# Designing an antibody against YkfF

An arginine on a helix of the bacterial UPF0401 protein YkfF meets acidic side chains from both chains of an antibody Fv. What else does this site ask for? Every structure and every verdict on binding here is computed rather than measured.

The target: MTQSVLLPPGPFTRRQAQAVTTTYSNITLEDDQGSHFRLVVRDTEGRMVWRAWNFEPDAGEGLNRYIRTSGIRTDTATR

The starting Fv: VH: EVQLVQSGAEVKKPGESLRISCKGSGYNFTSGEIEWVRQMPGKGLEWMGDINTKYLPTNYSPSFQGHVTISADKSISTAYLQWSSLKASDTAMYYCARVYVTSNSYDEYWGQGTLVTVSS VL: DIVMTQTPLSLPVTPGEPASISCKSSQSLFDSKKGKNFLTWYLQKPGQSPQLLIYWATNRASGVPDRFSGSGSGTDFTLKISRVEAEDVGVYYCQNDLSLHPTFGQGTKLEIK

Predicted starting complex, target first:
């Protein structure tokens, strides 16, 4: 699939985050406290290269940049 | 005791606007999400959308995007489902549900439903 | 969207007997990062709101009797009632709780006969 699974440009819901984390192996939902949590982008060595909380005014915009350029799909058929 | 109390039954005509409510009590209203579910007469359940009640982002089913608006007022612990122009096909029972999910827990409570009847 | 298919759609049972409801999803509901299947079961008793029975495929919600159990993984899930009681009548729904837009099965109507 060539289309990215993206977030809304600002804050996002748990289901919007879940769609991203199920699609991209290098993006995880962390520090989950129910009403707030963050998405974390990691490199192949596990190092955090980006993060945003679900409540940040530009959270989705920042994460979408990494999704488009660096997202690693969880497609088990090819990798 | 967690409770979600929804506004009363509505009888409306096509083209009219409507806002129904879902008031939460017995828990921290800004914890988790409120979801809206439609059940047409004699039919199953359909997920309509949700809202994070602390920061207010929304997520809509494509079937309802642009037709309904989900919102919340934290100061009175109330979520809303709103139509700007009702259709006869909007006749249904509408439920709100409070959903609180973490890595270790899953809590969910439902309102009693609001019957909306839209007829000429 | 993930299509959820329940069988049977109608399930007449004799009180005291076991019952089993199948739910199949068009795509896997397993999230390997969380190690969970995002499949939820609900019961809607006559004239009532839906109530949560099982979350993450196998976990009973608070207050749900232990005669209810969920099993399965990936795309195939089962709800079992070990001994049906009169209070168990109603419509049972499975739900894809994984995707951006959750989807429900068609429902299984359990009746006493």
């Amino acid at each position: 699939m060539t289309q990215s699974v993206l977030l809304p440009p600002g804050p996002f819901t748990r289901r919007q985050a879940q769609a991203v984390t199920t699609t991209y192996s290098n993006i995880t939902l962390e520090d989950d406290q129910g009403s707030h949590f963050r998405l974390v982008v990691r490199d192949t060595e596990g190092r955090m290269v980006w993060r945003a909380w679900n409540f940040e005014p530009d959270a989705g915009e920042g994460l979408n940049r990494y999704i488009r350029t660096s997202g690693i799909r969880t497609d088990t058929a090819t990798r | 005791e967690v409770q979600l109390v929804q506004s009363g039954a509505e009888v409306k005509k096509p083209g009219e606007s409507l806002r129904i409510s879902c008031k939460g009590s017995g828990y921290n209203f800004t914890s988790g999400e409120i979801e809206w579910v439609r059940q047409m007469p004699g039919k199953g359940l359909e997920w309509m959308g949700d809202i994070n009640t602390k920061y207010l982002p929304t997520n809509y089913s494509p079937s309802f995007q642009g037709h309904v608006t989900i919102s919340a007022d934290k100061s009175i612990s109330t979520a809303y489902l709103q139509w700007s122009s009702l259709k006869a096909s909007d006749t249904a029972m509408y439920y709100c549900a409070r959903v609180y999910v973490t890595s270790n827990s899953y809590d969910e409570y439902w309102g009693q439903g609001t019957l909306v009847t839209v007829s000429s | 969207d993930i299509v959820m298919t329940q069988t049977p759609l109608s399930l007449p049972v004799t009180p005291g007997e076991p019952a089993s409801i199948s739910c199949k999803s068009s795509q896997s509901l397993f999230d390997s990062k969380k190690g969970k299947n995002f499949l939820t079961w609900y019961l809607q008793k006559p004239g009532q709101s839906p109530q949560l029975l099982i979350y993450w495929a196998t976990n009973r919600a608070s207050g749900v009797p232990d005669r209810f159990s969920g099993s399965g993984s990936g795309t195939d899930f089962t709800l079992k009632i070990s001994r049906v009681e009169a209070e168990d009548v109603g419509v049972y729904y499975c739900q894809n709780d994984l995707s951006l837009h959750p989807t429900f099965g068609q429902g299984t109507k359990l009746e006493i006969k």

Numbering runs sequentially along each chain. Antibody residues are marked heavy or light; the others are the target's. That arginine, Arg15, forms salt bridges with heavy Glu35, heavy Asp50 and light Asp97, and lies against heavy Trp47 and light Pro102. Each mutant is built on the best design so far, our reference, and compared with it.

## Mutant 1

Problem: After heavy E33R, heavy Y55G and light D31W, does predicted binding go down?

Solution: Yes, sharply, and we keep the reference. In it, heavy Tyr55 rests on His36 and Phe55, heavy Glu33 grazes Arg14, and light Asp31 grazes Thr22. The mutant has no reliable pose. Losing an aromatic ring or putting arginine near arginine could hurt, but we cannot separate the swaps.

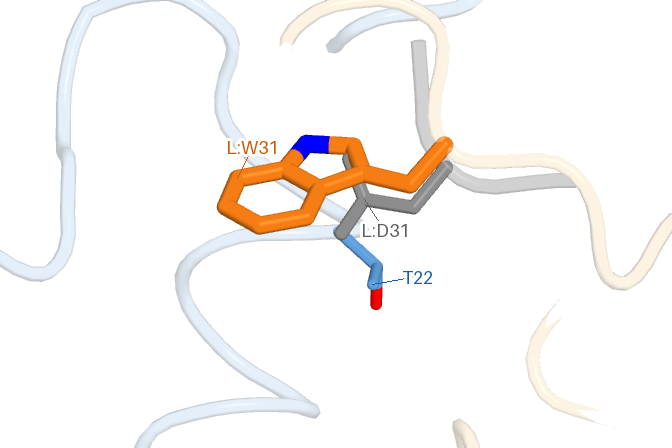
Light D31W near Thr22, overlaid on the earlier pose, with the old side chain gray, the new one orange and the target blue. The close-ups each come from a single predicted structure, whose polar contacts are dashed; the description keeps to bonds found in a majority of the models.

## Mutant 2

Problem: Would heavy G32L with light K33F and L100Y outcompete the reference?

Solution: No, it is predicted to lose, so the reference stands. Light Lys33 hydrogen-bonds to the backbone of Thr21, Tyr24 and Ile27, which a phenylalanine side chain cannot do. Light Leu100 lies on Gln16 and Ala19, and heavy Gly32 skims Ser35; both gain bulk. With the new pose uncertain, the lysine is only a suspect.

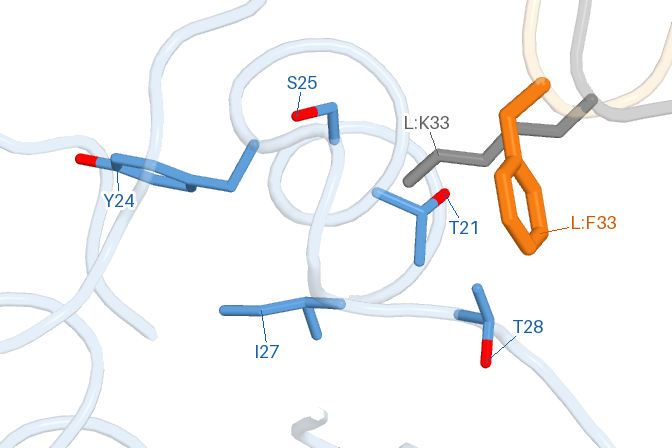
Light K33F with Thr21, Tyr24, Ser25, Ile27 and Thr28.

## Mutant 3

Problem: Could heavy V99L and T102K weaken the interaction?

Solution: Unlikely; they are predicted to strengthen it, and this becomes the reference. In CDR-H3, heavy Val99 has no stable contact, whereas leucine just reaches Arg15. Heavy Thr102 brushes Asp32, Gln33 and Gly34; lysine brushes only Asp32. Opposite charges may help, though such faint contacts single out neither swap.

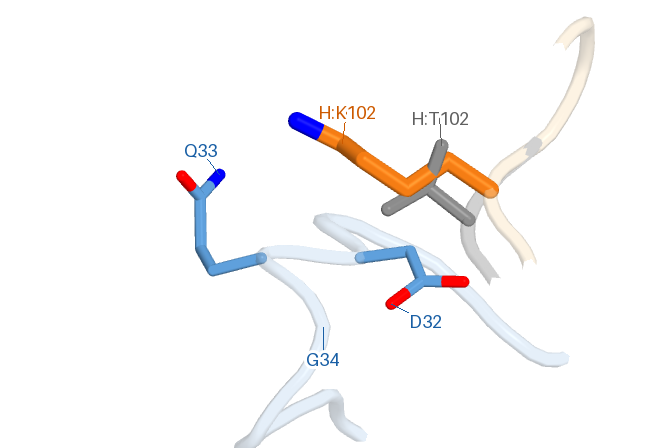
Heavy T102K beside Asp32, Gln33 and Gly34.

## Mutant 4

Problem: How is binding affected by heavy P57R, heavy K102H and light S99H?

Solution: Very negatively, in the prediction, and we discard them. Heavy Pro57 in CDR-H2 nestles against Pro11, Phe12 and Thr13, where a long, charged arginine may fit poorly. The histidines replace glancing contacts, from heavy Lys102 to Asp32 and from light Ser99 to Arg15 and Gln18. No dependable pose emerges to test that idea.

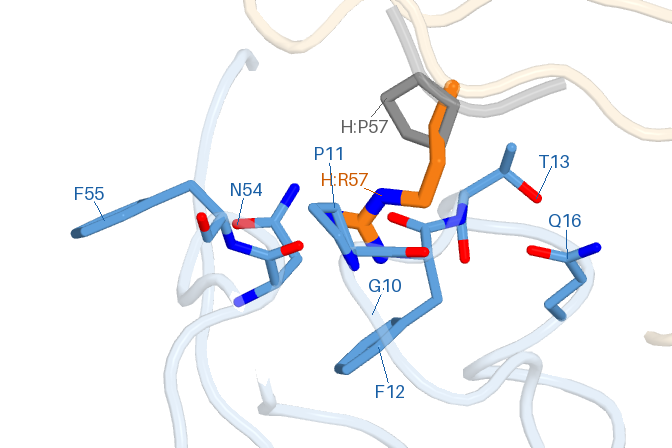
Heavy P57R overlaid on the earlier pose, with target residues including Pro11, Phe12 and Thr13.

## Mutant 5

Problem: Is heavy P57A with heavy K102E and light D97N an upgrade?

Solution: No, a large predicted downgrade, so the reference holds. Alanine offers less surface than heavy Pro57, glutamate at heavy 102 brings like charge near Asp32, and asparagine lacks the charge with which light Asp97 pairs with Arg15. Any could matter, and the pose is too uncertain to say which.

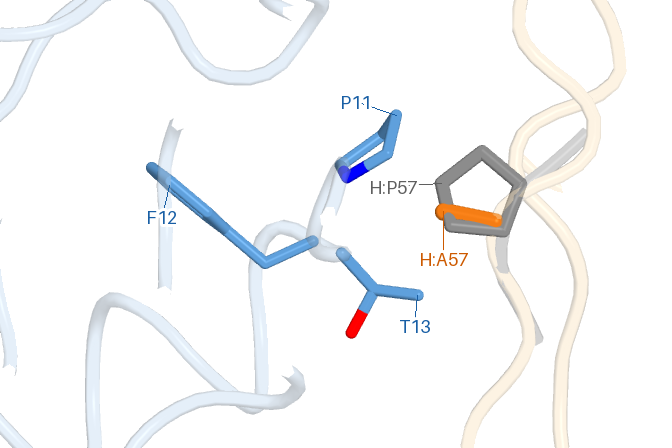
Heavy P57A with Pro11, Phe12 and Thr13.

## Mutant 6

Problem: After heavy V101D, does predicted binding fall?

Solution: No, it rises instead, and we carry the swap forward. Heavy Val101 hydrogen-bonds through its backbone to Arg14; aspartate only skims Arg14 and Asp32. Meanwhile heavy Glu33 gains a hydrogen bond to the Arg14 backbone. Extra negative charge near this arginine may be favorable, although no new salt bridge appears.

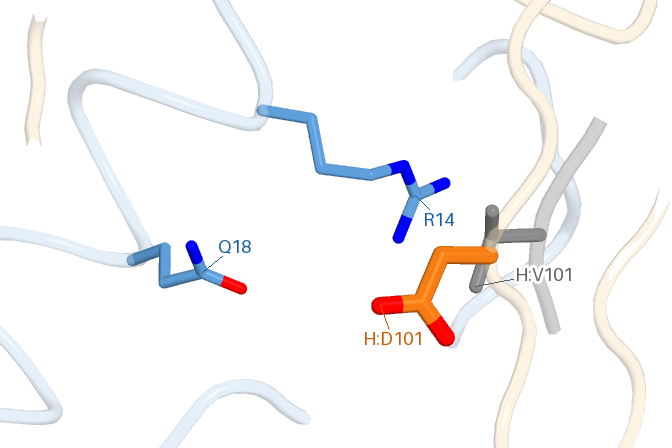
Heavy V101D with Arg14 and Gln18.

## Mutant 7

Problem: Would light S28W with D31N outcompete the reference?

Solution: Yes, the prediction suggests so, and both swaps stay. In CDR-L1, light Ser28 has no lasting contact, while tryptophan reaches Arg79, offering the kind of aromatic face arginine often likes. Light Asn31 settles against Thr22, which aspartate only grazed. Either swap could supply the gain.

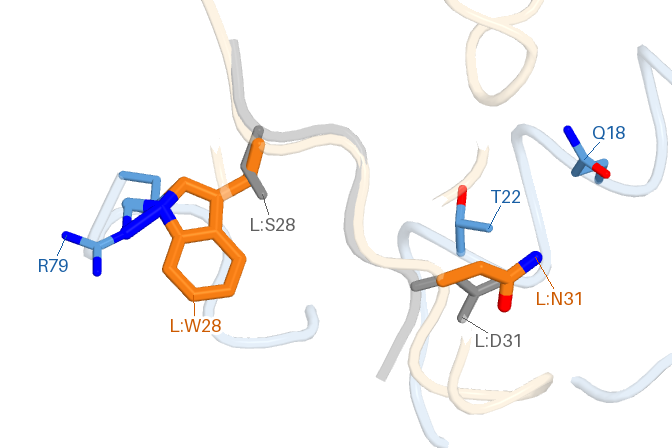
Light S28W and D31N with Gln18, Thr22 and Arg79.

## Mutant 8

Problem: Could heavy S105L weaken the interaction?

Solution: Unlikely; predicted binding stays similar, and we keep serine. Neither side chain at this CDR-H3 position holds a contact with the target, so the added hydrophobic surface apparently has nothing to cover.

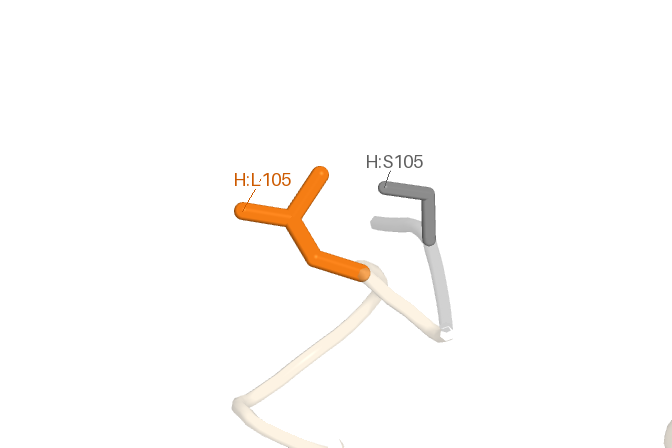
Heavy S105L, with no target residue near enough to draw.

## Mutant 9

Problem: How is binding affected by heavy E33Y, E35Y and N52S?

Solution: The predicted effect is strongly negative, and the reference remains. Heavy Glu33 bonds to the Arg14 backbone, heavy Glu35 pairs with Arg15, and heavy Asn52 bonds to the Ser35 backbone. Tyrosines trade charge for bulk, and serine has shorter reach. No trustworthy pose results, plausibly because this polar network is disrupted.

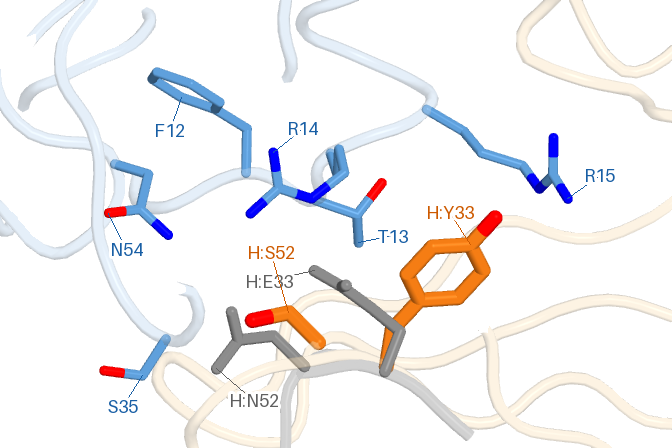
Heavy E33Y and N52S overlaid on the earlier pose, with target residues including Arg14, Arg15 and Ser35.

## Mutant 10

Problem: Is heavy K54E with D101V an upgrade?

Solution: No, a predicted downgrade, and we leave it behind. Heavy 54 lies against Ser35 as either lysine or glutamate. In this comparison, neither aspartate nor valine at heavy 101 keeps a steady contact. Contacts explain little, but undoing the helpful swap of mutant 6 is a reasonable suspect.

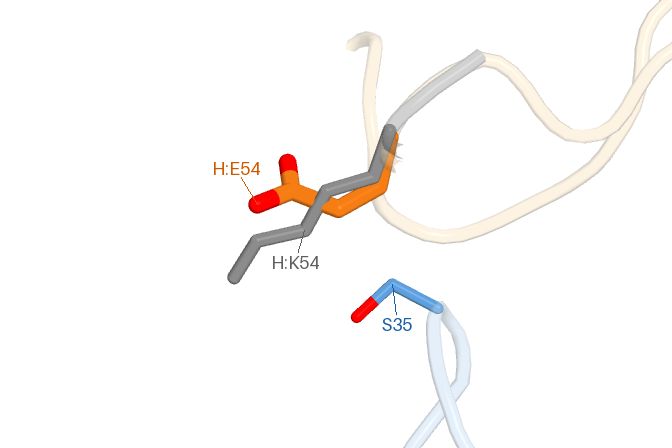
Heavy K54E beside Ser35.

## Mutant 11

Problem: After heavy Y55H, does predicted binding drop?

Solution: Yes, it drops, so tyrosine stays. Heavy Tyr55 covers Ser35, His36 and Phe55; histidine keeps only Phe55. This lone swap suggests that the larger ring is needed to span both target loops.

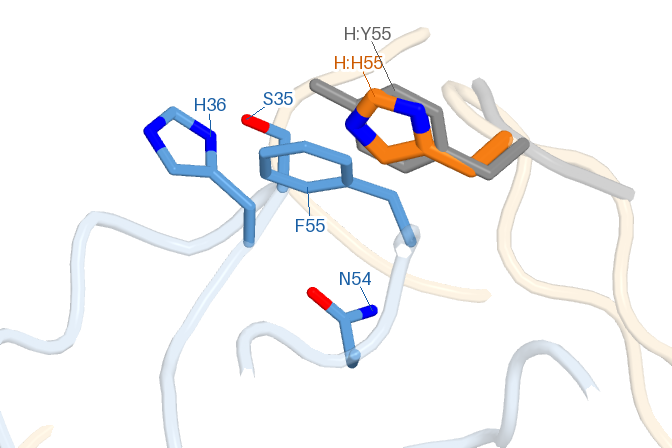
Heavy Y55H with Ser35, His36, Asn54 and Phe55.

## Mutant 12

Problem: Would light L98Y outcompete the reference?

Solution: No, we expect it to lose, and leucine stays. Both residues in CDR-L3 bond through their backbone to Gln18 and lie against Thr22. The unchanged contacts do not explain the loss; perhaps the ring fits less comfortably against the helix.

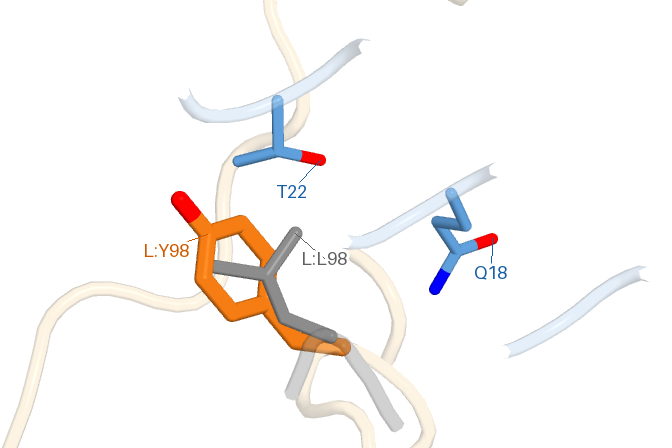
Light L98Y with Gln18 and Thr22.

## Mutant 13

Problem: Could heavy D50N and Y55T weaken the interaction?

Solution: Yes, greatly, the prediction says, and we adopt neither. Heavy Asn50 loses the Arg15 salt bridge and merely brushes Thr13 and Arg15. Heavy Thr55, like histidine before it, retains only Phe55. Heavy Asn59 also leaves Thr13, and light Asn31 leaves Thr22. New contacts from heavy Thr30 to Ser35 and heavy Lys54 to His36 evidently cannot compensate. Both swaps may contribute.

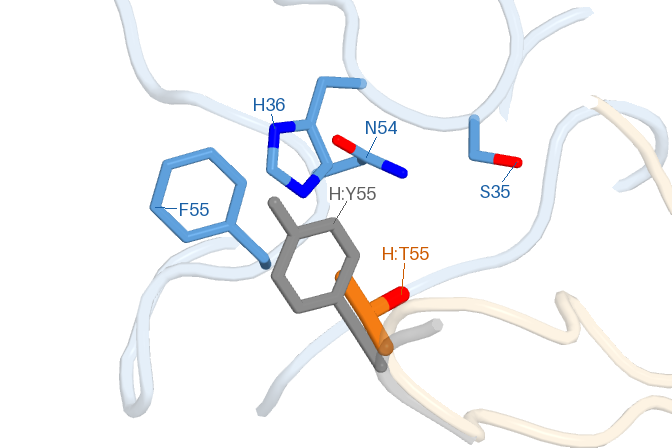
Heavy Y55T with Ser35, His36, Asn54 and Phe55.

## Mutant 14

Problem: How is binding affected by heavy S31E and light G35N?

Solution: Hardly at all, by prediction, so the reference is unchanged. Heavy Ser31 shares a backbone hydrogen bond with Ser35; glutamate only skims Gln33, Gly34 and Ser35. However, heavy Asp101 gains a backbone bond to Arg14, and heavy Lys102 meets Gln33, perhaps balancing the loss. Light 35 has no stable contact either way.

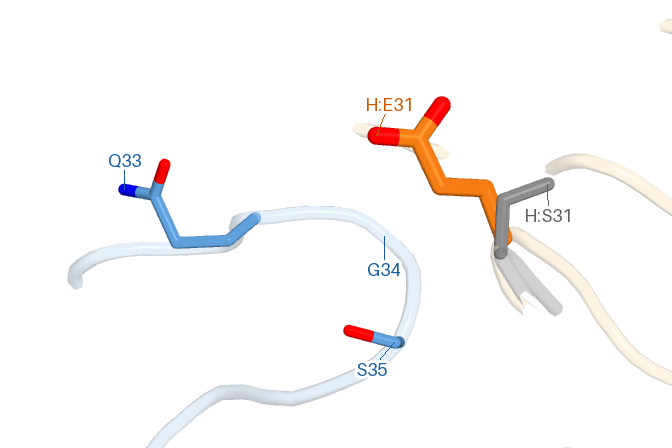
Heavy S31E beside Gln33, Gly34 and Ser35.

## Mutant 15

Problem: Is heavy S31E with heavy K54E and light F38Y an upgrade?

Solution: Yes, a predicted upgrade, and we keep all three. Heavy Glu31 gives up the backbone bond to Ser35 and rests on Gly34. Heavy Glu54 still lies on Ser35, and light Tyr38 on Gln18. Heavy Lys102 now presses against Asp32, and light Asp97 adds a backbone bond to Arg15. Both glutamates appeared earlier in mutants that brought no gain, which makes F38Y tempting to credit, but it is never tested alone.

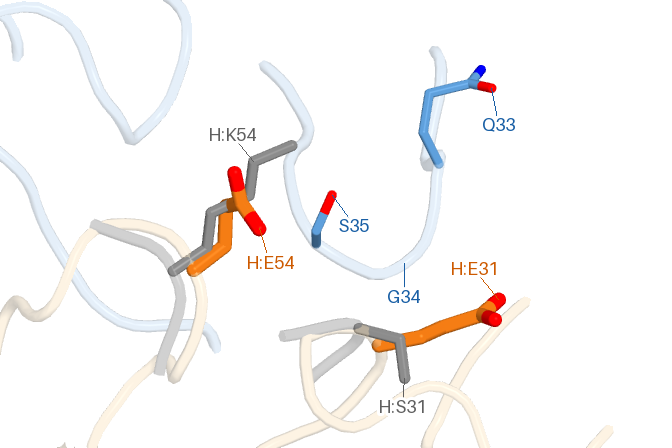
Heavy S31E and K54E with Gln33, Gly34 and Ser35.

## What does this target want?

Mutant 15 is the best design overall, with a confident modelled interface and far better predicted binding than the start. It carries heavy S31E, K54E, V99L, V101D and T102K, and light S28W, D31N and F38Y.

Its sequence: VH: EVQLVQSGAEVKKPGESLRISCKGSGYNFTEGEIEWVRQMPGKGLEWMGDINTEYLPTNYSPSFQGHVTISADKSISTAYLQWSSLKASDTAMYYCARLYDKSNSYDEYWGQGTLVTVSS VL: DIVMTQTPLSLPVTPGEPASISCKSSQWLFNSKKGKNYLTWYLQKPGQSPQLLIYWATNRASGVPDRFSGSGSGTDFTLKISRVEAEDVGVYYCQNDLSLHPTFGQGTKLEIK

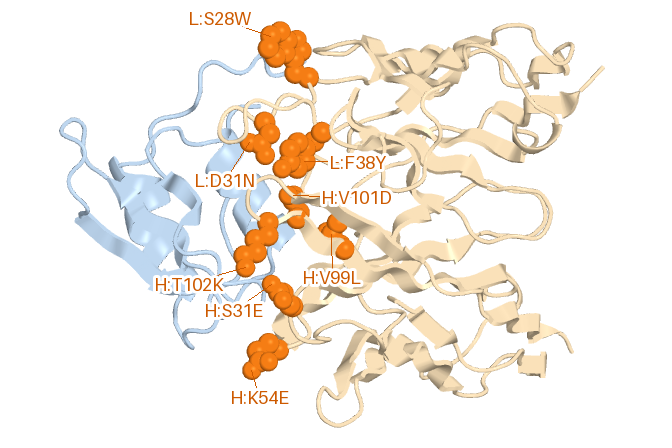
The final complex, with the target pale blue, the antibody pale orange and the changed side chains as orange spheres.

The predictions favor an acidic pocket for Arg15, made of heavy Glu35, heavy Asp50 and light Asp97 and lined by heavy Trp47 and light Pro102. Near Arg14 they favor aspartate over valine at heavy 101, with heavy Glu33 retained.

Around that center, they favor tyrosine at heavy 55 across Ser35, His36 and Phe55, and leucine over tyrosine at light 98; single swaps support both. Evidence from combined swaps supports a compact heavy Pro57 on Pro11 to Thr13, a positive heavy Lys102 near Asp32, and hydrogen-bonding side chains at heavy Asn52 and light Lys33 facing target backbone. Light Asn31, Tyr38 and Leu100 line the helix, while the contact of light Trp28 with Arg79 does not persist in the final model.

The predictions advise against neutralizing the acids around Arg15, shrinking heavy 55 or putting tyrosine at light 98, and they show no reward for a larger side chain at heavy 105, away from the target.